# Substitutions in a minibinder against the nitrite reductase small subunit NirD

The binder covered a patch of strands and loops on NirD, the small subunit of a bacterial nitrite reductase. This surface combined nonpolar side chains, glycines and accessible backbone groups, with charged residues at its edges.

Target sequence: MEARSARACWETDVDSPADGRSIDLGTVDAIPVGEGRAYRVGGKTVAVFRPRDGRLYALDNRCPHRAGSLADGIVGGGAVICPLHGWKFELASGRCLNESARVRSYPVVLMDGRMILLLEGEA

Starting binder, 75 residues: GPFERARRYFEAIGDPLALRLFDETLASWRRKGKLTDENFVDVIADVAVAVLSHPGVSQEVKRKVVAAVKAILAQ

This is the structural model for those sequences.
């Protein structure tokens, strides 16, 4: 997948929704195992999680209930629990497991110790 | 064991409702025959959801519970 910055507003007329964009969020060591961190990406905040299973997961950071920060939540069992009211989101999908809600999930991969967030073509 | 250590964290919070929710959650898992060390993380996650979603638990207690659960799961 060809890497493109979400901030590449000076790109030639971008009409390629099938093309992915990628953003280097930095070293995975910035996130302690079992935790999440918030990253500002393209005018929104994305929470990236490093659970103990060794994989990375990325969700919109804003909990839809009361705008709690999911990056500050409790990570465990393949999920993150929002610290404000206990809404539990599956890390792989963003689906809320205990309410009728969802947050957007984003592919994120580890390449050479760096976290590469994959965004869809349009903002 | 690990559930006894976890209970001490909840005892230290000093909130009777939070401790009751802890015990009720574990009892539910015990009735299903699933209160095992293998399920520890899932059980503690259920406790966290039970407390954080409960309307009778104050925000101050919720903050203490989040901190306690993070400490419990970091072990």
């Amino acid at each position: 997948m060809e890497a493109r910055s979400a901030r590449a507003c000076w790109e030639t007329d971008v009409d390629s929704p099938a093309d992915g964009r990628s953003i280097d969020l930095g070293t995975v060591d910035a996130i302690p195992v079992g935790e999440g961190r918030a990253y500002r990406v393209g005018g929104k905040t994305v929470a990236v999680f490093r659970p103990r299973d060794g994989r990375l997961y990325a969700l919109d950071n804003r909990c839809p209930h009361r705008a709690g920060s999911l990056a500050d939540g409790i990570v465990g069992g393949g999920a993150v629990i929002c610290p404000l009211h206990g809404w539990k989101f599956e890390l792989a999908s963003g689906r809320c497991l205990n309410e009728s809600a969802r947050v957007r999930s984003y592919p994120v991969v580890l390449m050479d110790g760096r976290m590469i967030l994959l965004l869809e073509g349009e903002a | 064991g690990p559930f006894e250590r976890a209970r001490r964290y909840f005892e230290a919070i000093g909130d009777p409702l939070a401790l009751r929710l802890f015990d009720e959650t574990l009892a539910s898992w015990r009735r299903k025959g699933k209160l095992t060390d293998e399920n520890f993380v899932d059980v503690i996650a259920d406790v966290a959801v039970a407390v954080l979603s409960h309307p009778g638990v104050s925000q101050e207690v919720k903050r203490k519970v989040v901190a306690a659960v993070k400490a419990i799961l970091a072990q």

Binder helix 3 lay against target Gly76, Ile81, Gly86 and Lys88, while helix 4 met target Ile74, Pro83, Asp72 and Arg52. All structures, and every gain, loss or lack of change described here, were computed rather than measured. Each mutant carried substitutions in the binder and was compared with the running best, initially the starting design.

## Mutant 1

Lys70 to Leu and Leu73 to Gln, both in helix 4, were predicted to weaken binding greatly. Lys70 had packed against target Ile74 and hydrogen-bonded to the Asp72 backbone, while the Leu73 backbone had bonded to target Arg52. No reliable pose emerged, perhaps because leucine lacks lysine's side-chain donor.

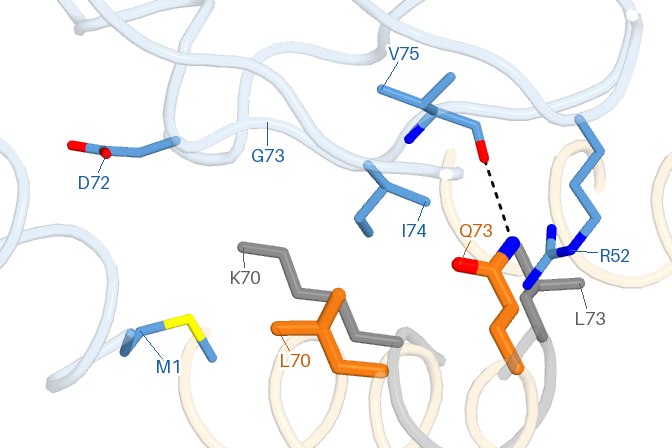
Lys70 to Leu and Leu73 to Gln near target Arg52, Asp72 and Ile74, with old side chains gray, new ones orange and target residues blue. These views use one predicted model apiece and draw its polar contacts as dashes; only those that persist from model to model count as bonds in the text.

## Mutant 2

Val41 to Asn (helix 3) with Ala74 to Ser (helix 4) was inferior by the score. Valine had rested on target Gly76, whereas polar asparagine made no stable contact. Binder position 74 still only grazed target Arg52, and the bond from Leu73 to that arginine disappeared.

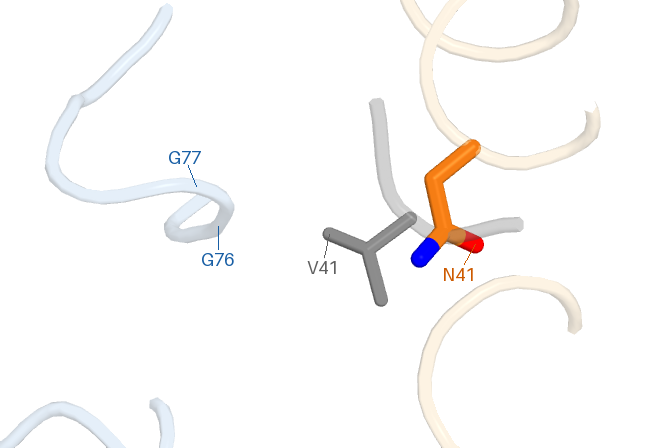
Val41 to Asn beside target Gly76 and Gly77.

## Mutant 3

Ala48 to Leu and Leu52 to Tyr, in helix 3, gave a far inferior score. Ala48 had brushed target Ile74 and Ile81, and Leu52 had packed against target Gly86. Enlarging both may have crowded the interface, although the modelled pose was too uncertain to tell.

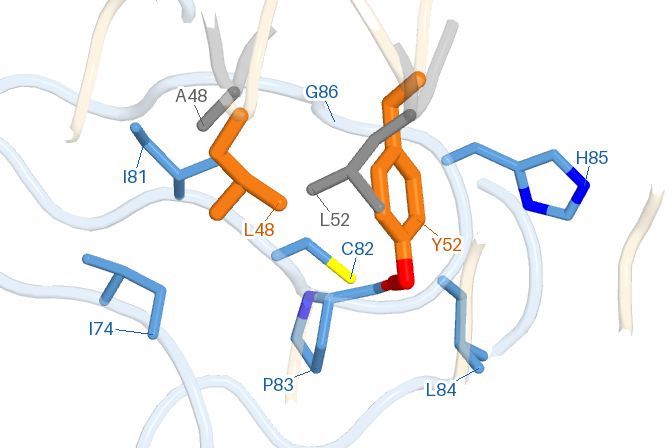
Ala48 to Leu and Leu52 to Tyr near target Ile74, Ile81 and Gly86.

## Mutant 4

Gly56 to Lys, in a loop, and Arg63 to Gln, in helix 4, were predicted to strengthen binding. Neither position held a steady contact with the target before or after, so the contacts did not explain the gain. Both substitutions were carried forward in the new running best.

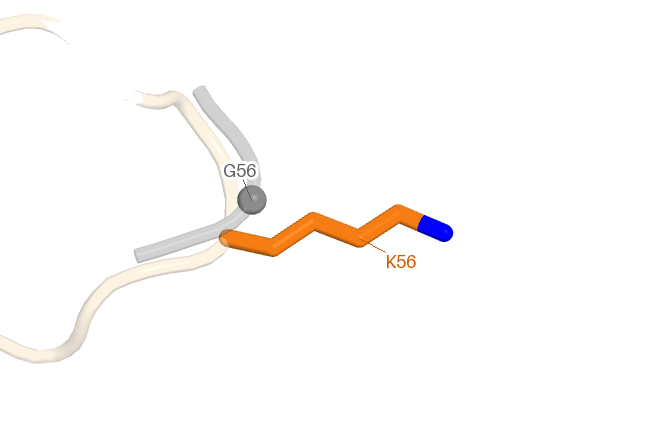
Gly56 to Lys, with no target residue near enough to draw.

## Mutant 5

With Leu52 to Gln and Lys70 to Phe, predicted binding weakened sharply. In the running best, Leu52 lay against target Pro83, His85 and Gly86. The mutant could not be placed reliably, plausibly because it both put an amide on that loop and removed the amine that bonded to target Asp72.

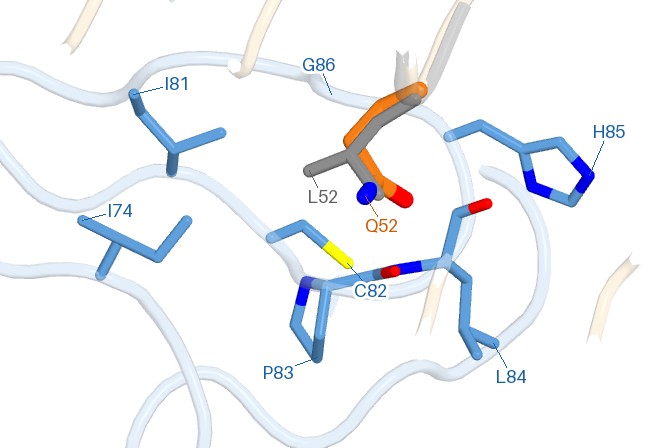
Leu52 to Gln, overlaid on the earlier pose, near target Pro83, His85 and Gly86.

## Mutant 6

Lys62 to Glu and Val69 to Ile, in helix 4, proved far inferior by the score. Lys62 had hydrogen-bonded to the backbone of target Leu84, and Val69 had packed against target Ile74. The pose became uncertain. Glutamate cannot donate to a backbone carbonyl, though the larger isoleucine may also have contributed.

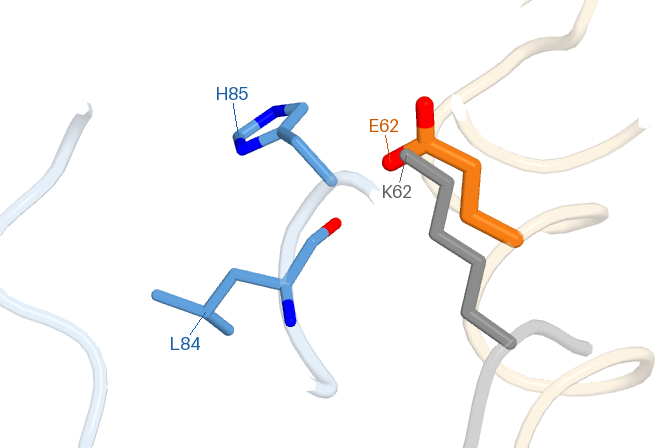
Lys62 to Glu beside target Leu84 and His85.

## Mutant 7

Combining Leu52 to Thr with Val69 to Met was predicted to weaken binding greatly, and left no dependable pose. Shorter, more polar threonine may have covered the target loop at Pro83 poorly, while methionine may have been too long for the space valine occupied against target Ile74.

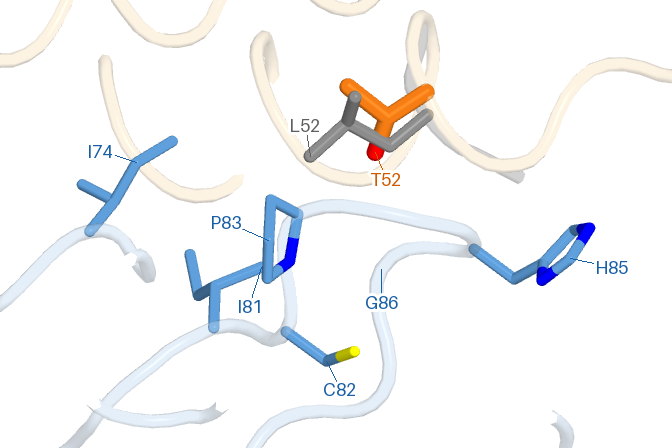
Leu52 to Thr, overlaid on the earlier pose, near target Ile81, Pro83 and Gly86.

## Mutant 8

Ala45 to Phe and Ser53 to Asn, in helix 3, were far inferior by the score. Ala45 had only skimmed target Ile81 and Lys88; phenylalanine packed against both, plus Ile74, Val75, Gly76 and Ala79. Asn53 turned serine's marginal contact with target His85 into a hydrogen bond to its backbone. These added contacts did not explain the loss, though the rigid ring may have fitted awkwardly.

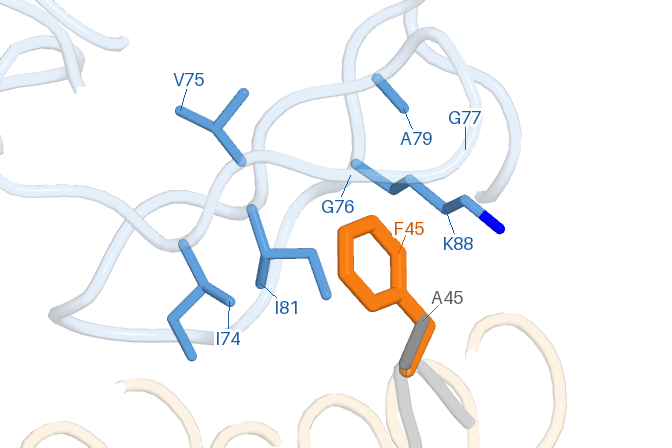
Ala45 to Phe among target Ile74, Val75, Gly76, Ala79, Ile81 and Lys88.

## Mutant 9

A large drop in predicted binding followed Leu52 to Phe and Lys70 to Arg. No trustworthy pose remained. The substitutions preserved nonpolar character and positive charge, respectively, which suggested that shape mattered against the target's Pro83 loop, at its Asp72 backbone, or both.

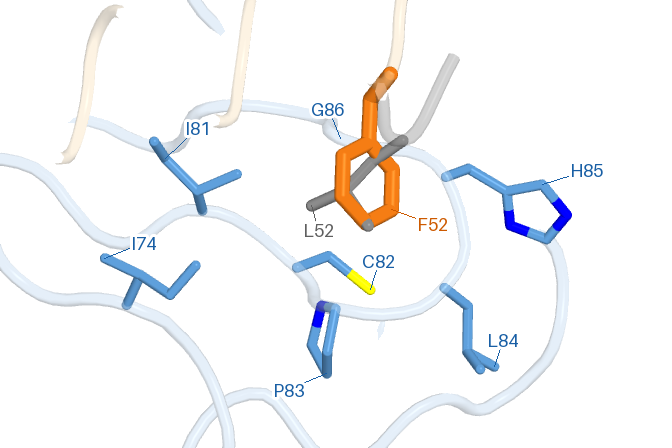
Leu52 to Phe near target Ile74, Ile81, Pro83 and Gly86.

## Mutant 10

Leu52 to Gln paired with Ser53 to Gly scored as far inferior, with no settled pose. Glutamine again replaced the nonpolar cover over target Pro83, His85 and Gly86. Ser53 had had little contact to lose, but glycine could have loosened helix 3.

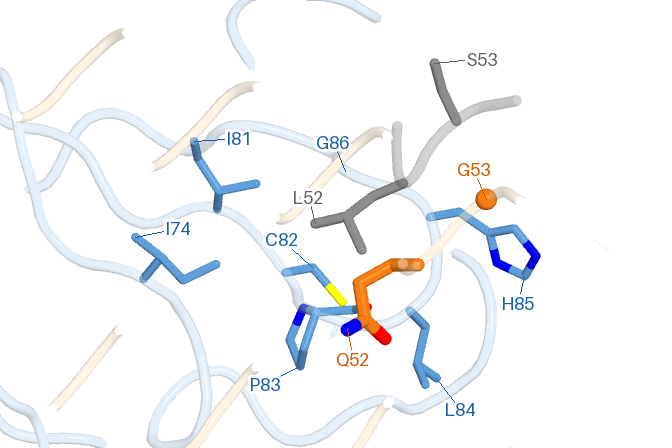
Leu52 to Gln and Ser53 to Gly near target Pro83, His85 and Gly86.

## Mutant 11

Val41 to Trp and Lys70 to Arg were predicted to weaken binding substantially. Tryptophan spread beyond target Gly76 onto Ile74, Val75 and Gly77. Arg70 bonded to the backbone of target Gly73 instead of Asp72 and no longer packed against Ile74. That shift, or the ring's bulk, may have outweighed the wider coverage.

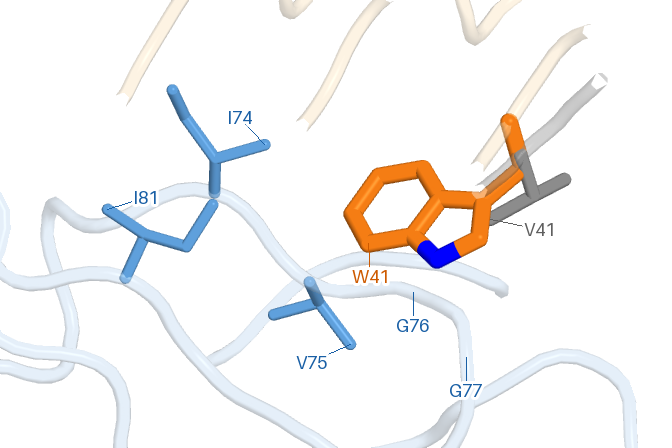
Val41 to Trp against target Ile74, Val75, Gly76 and Gly77.

## Mutant 12

The mutant carrying Ser53 to Tyr and Val69 to Ile was far inferior by the score. Its pose was unreliable. Both substitutions added volume, one beside target His85 and the other against target Ile74, so crowding at either site was possible.

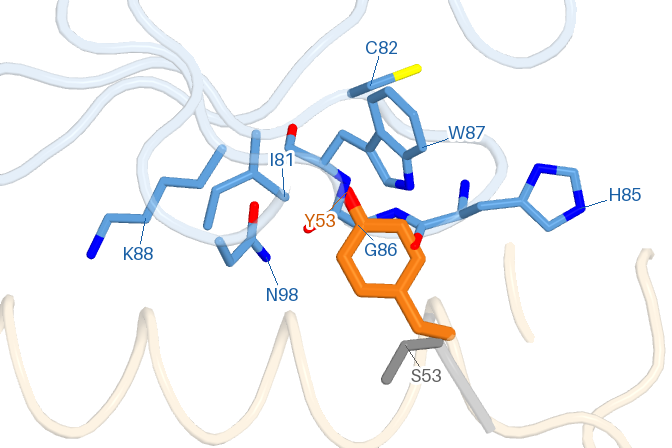
Ser53 to Tyr, overlaid on the earlier pose, near target His85, Gly86 and Lys88.

## Mutant 13

Asp37 to Pro, in a loop, with Ala45 to Met was superior by the score. Position 37 made no lasting target contact in either form. Where alanine had scarcely reached the surface, Met45 packed against target Val75, Gly76, Ala79 and Ile81. Its flexible, nonpolar chain may have fitted this patch more easily than phenylalanine, although proline could have helped by stiffening the loop. This mutant became the running best.

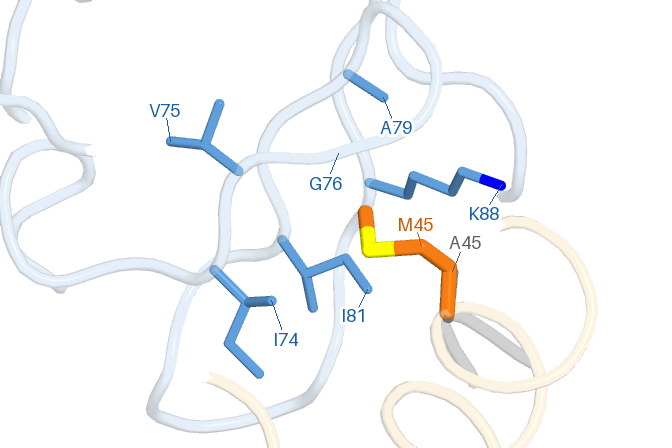
Ala45 to Met against target Val75, Gly76, Ala79 and Ile81.

## Mutant 14

Met45 to Arg and Gln59 to Glu (helix 4) weakened predicted binding greatly. Arg45 kept contact with target Gly76 and Ile81 and bonded to the Gly76 backbone, but lost Val75 and Ala79. It also brought positive charge close to target Lys88, a likely source of repulsion. Binder Val41 left target Gly76, while position 59 remained barely in contact with target Leu84.

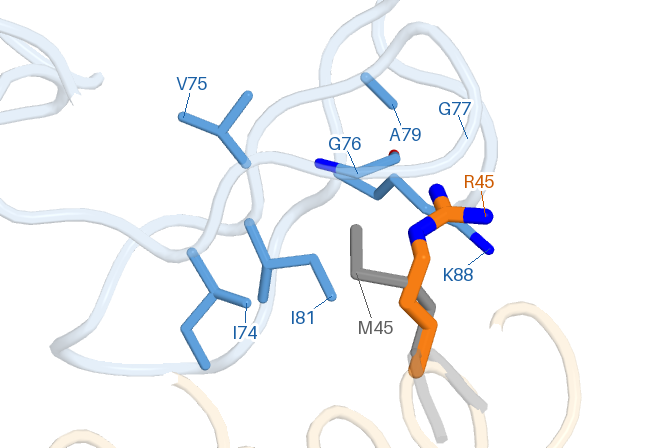
Met45 to Arg near target Gly76, Ile81 and Lys88.

## Mutant 15

Ile44 to Met and Met45 to Ala, in helix 3, gave an inferior score. Position 44 had no steady target contact either way, and Ala45 again only skimmed target Ile81 and Lys88. Binder Leu52 gained target His85, while Val49 lost target Lys88. Because Pro37 remained, the decline supported a role for Met45 without isolating it.

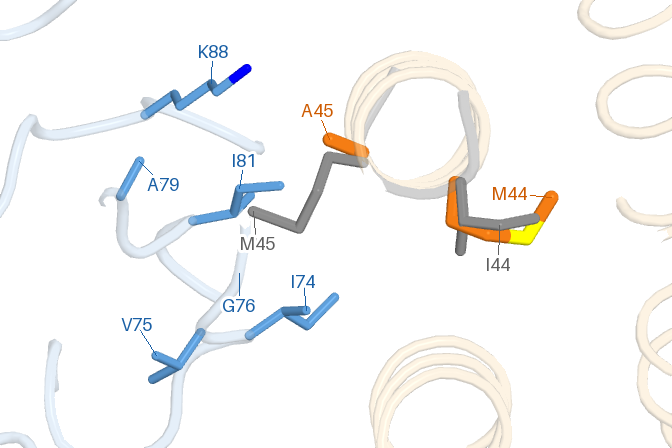
Ile44 to Met and Met45 to Ala near target Val75, Ala79 and Ile81.

## Mutant 16

Met45 to Val with Lys70 to Gln was predicted to weaken binding greatly. The shorter valine packed against target Gly76, Ile81 and Lys88 but missed Val75 and Ala79. Like arginine earlier, Gln70 bonded to the backbone of target Gly73, giving up Asp72 and Ile74. Either loss could have mattered.

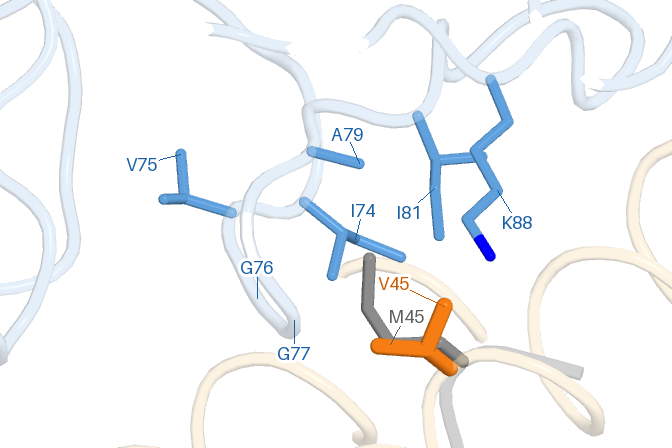
Met45 to Val near target Gly76, Ile81 and Lys88.

## Mutant 17

Leu52 to Phe and Lys62 to Arg were inferior by the score. Phe52 kept target Pro83 and Gly86 and added Ile74 and Ile81, and Arg62 preserved the bond to the target Leu84 backbone. Binder Val66, however, lost target Ile74, suggesting that the ring had displaced existing packing.

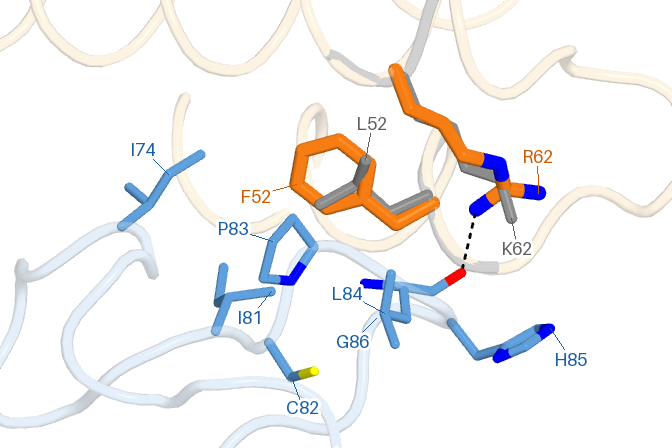
Leu52 to Phe and Lys62 to Arg near target Ile74, Pro83, Leu84 and Gly86.

## Mutant 18

After Val66 to Met and Leu73 to Lys, in helix 4, predicted binding was much weaker. Met66 added target Gly73 to valine's contacts with Ile74 and Pro83. Where Leu73 had made only glancing contacts, lysine packed against target Ile74 and bonded to the Val75 backbone. Meanwhile binder Met45 lost target Ala79 and Lys70 lost target Ile74, so the longer chains may have unsettled the fit.

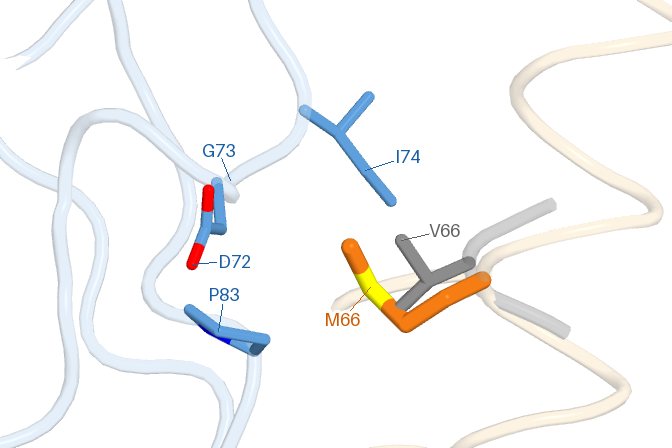
Val66 to Met beside target Gly73, Ile74 and Pro83.

## Mutant 19

Pro2 to Val (helix 1) and Lys56 to Gly left predicted binding essentially unchanged, and the running best was retained. Neither position engaged the target steadily before or after. Restoring glycine at no evident cost hinted that Gln63 had mattered more in mutant 4, although the accompanying substitution left this uncertain.

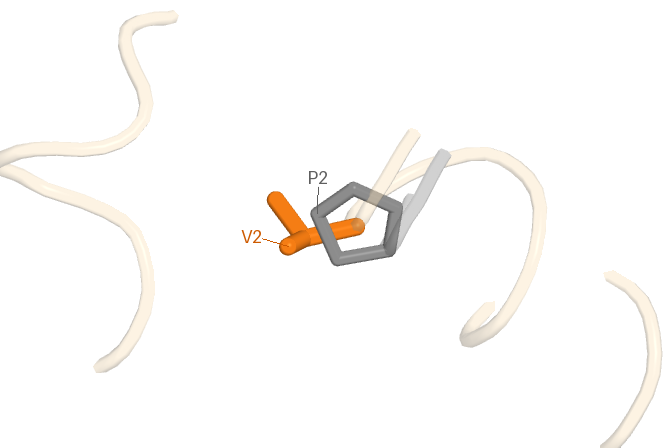
Pro2 to Val, with no target residue near enough to draw.

## The final design and the target's preferences

Mutant 13 was the best design overall. It carried Asp37 to Pro, Ala45 to Met, Gly56 to Lys and Arg63 to Gln, was far superior to the start by the score, and had a confidently predicted interface.

Final binder: GPFERARRYFEAIGDPLALRLFDETLASWRRKGKLTPENFVDVIMDVAVAVLSHPKVSQEVKQKVVAAVKAILAQ

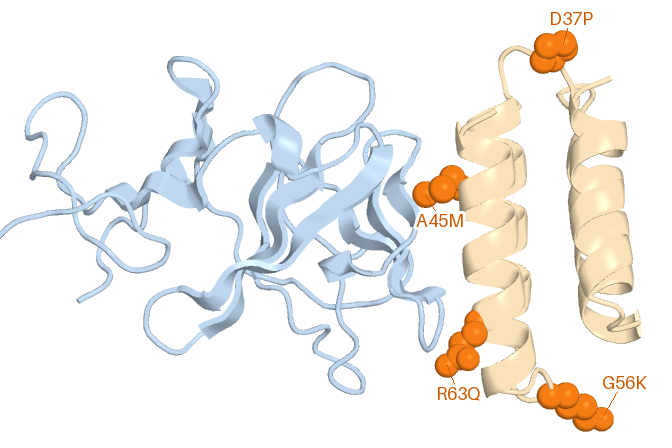
The final complex, with the target pale blue, the binder pale orange and side chains that differ from the start as orange spheres.

Because substitutions came in pairs, the preferences at single positions remained inferences. Along binder helix 3, the predictions favored aliphatic side chains of matched size: Val41 on target Gly76, Val49 on target Ile81 and Lys88, and Leu52 on target Pro83 and Gly86. Position 45 was best served by a long, flexible, nonpolar methionine spanning target Val75, Gly76, Ala79 and Ile81.

Along helix 4, they favored compact valines at 66 and 69 against target Ile74, with Val66 also meeting Pro83. Flanking these, binder Lys62 and Lys70 hydrogen-bonded to the backbone of target Leu84 and Asp72, respectively. Every mutant that replaced Lys70 was far inferior.

The predictions argued against aromatic bulk along helix 3, polar residues at 41 or 52, larger side chains at 66 or 69, an acidic residue at 62, and positive charge at 45 beside target Lys88. Extra contacts alone were a poor guide: the predictions favored filling the space at position 45 while preserving the surrounding packing and both lysine hydrogen bonds.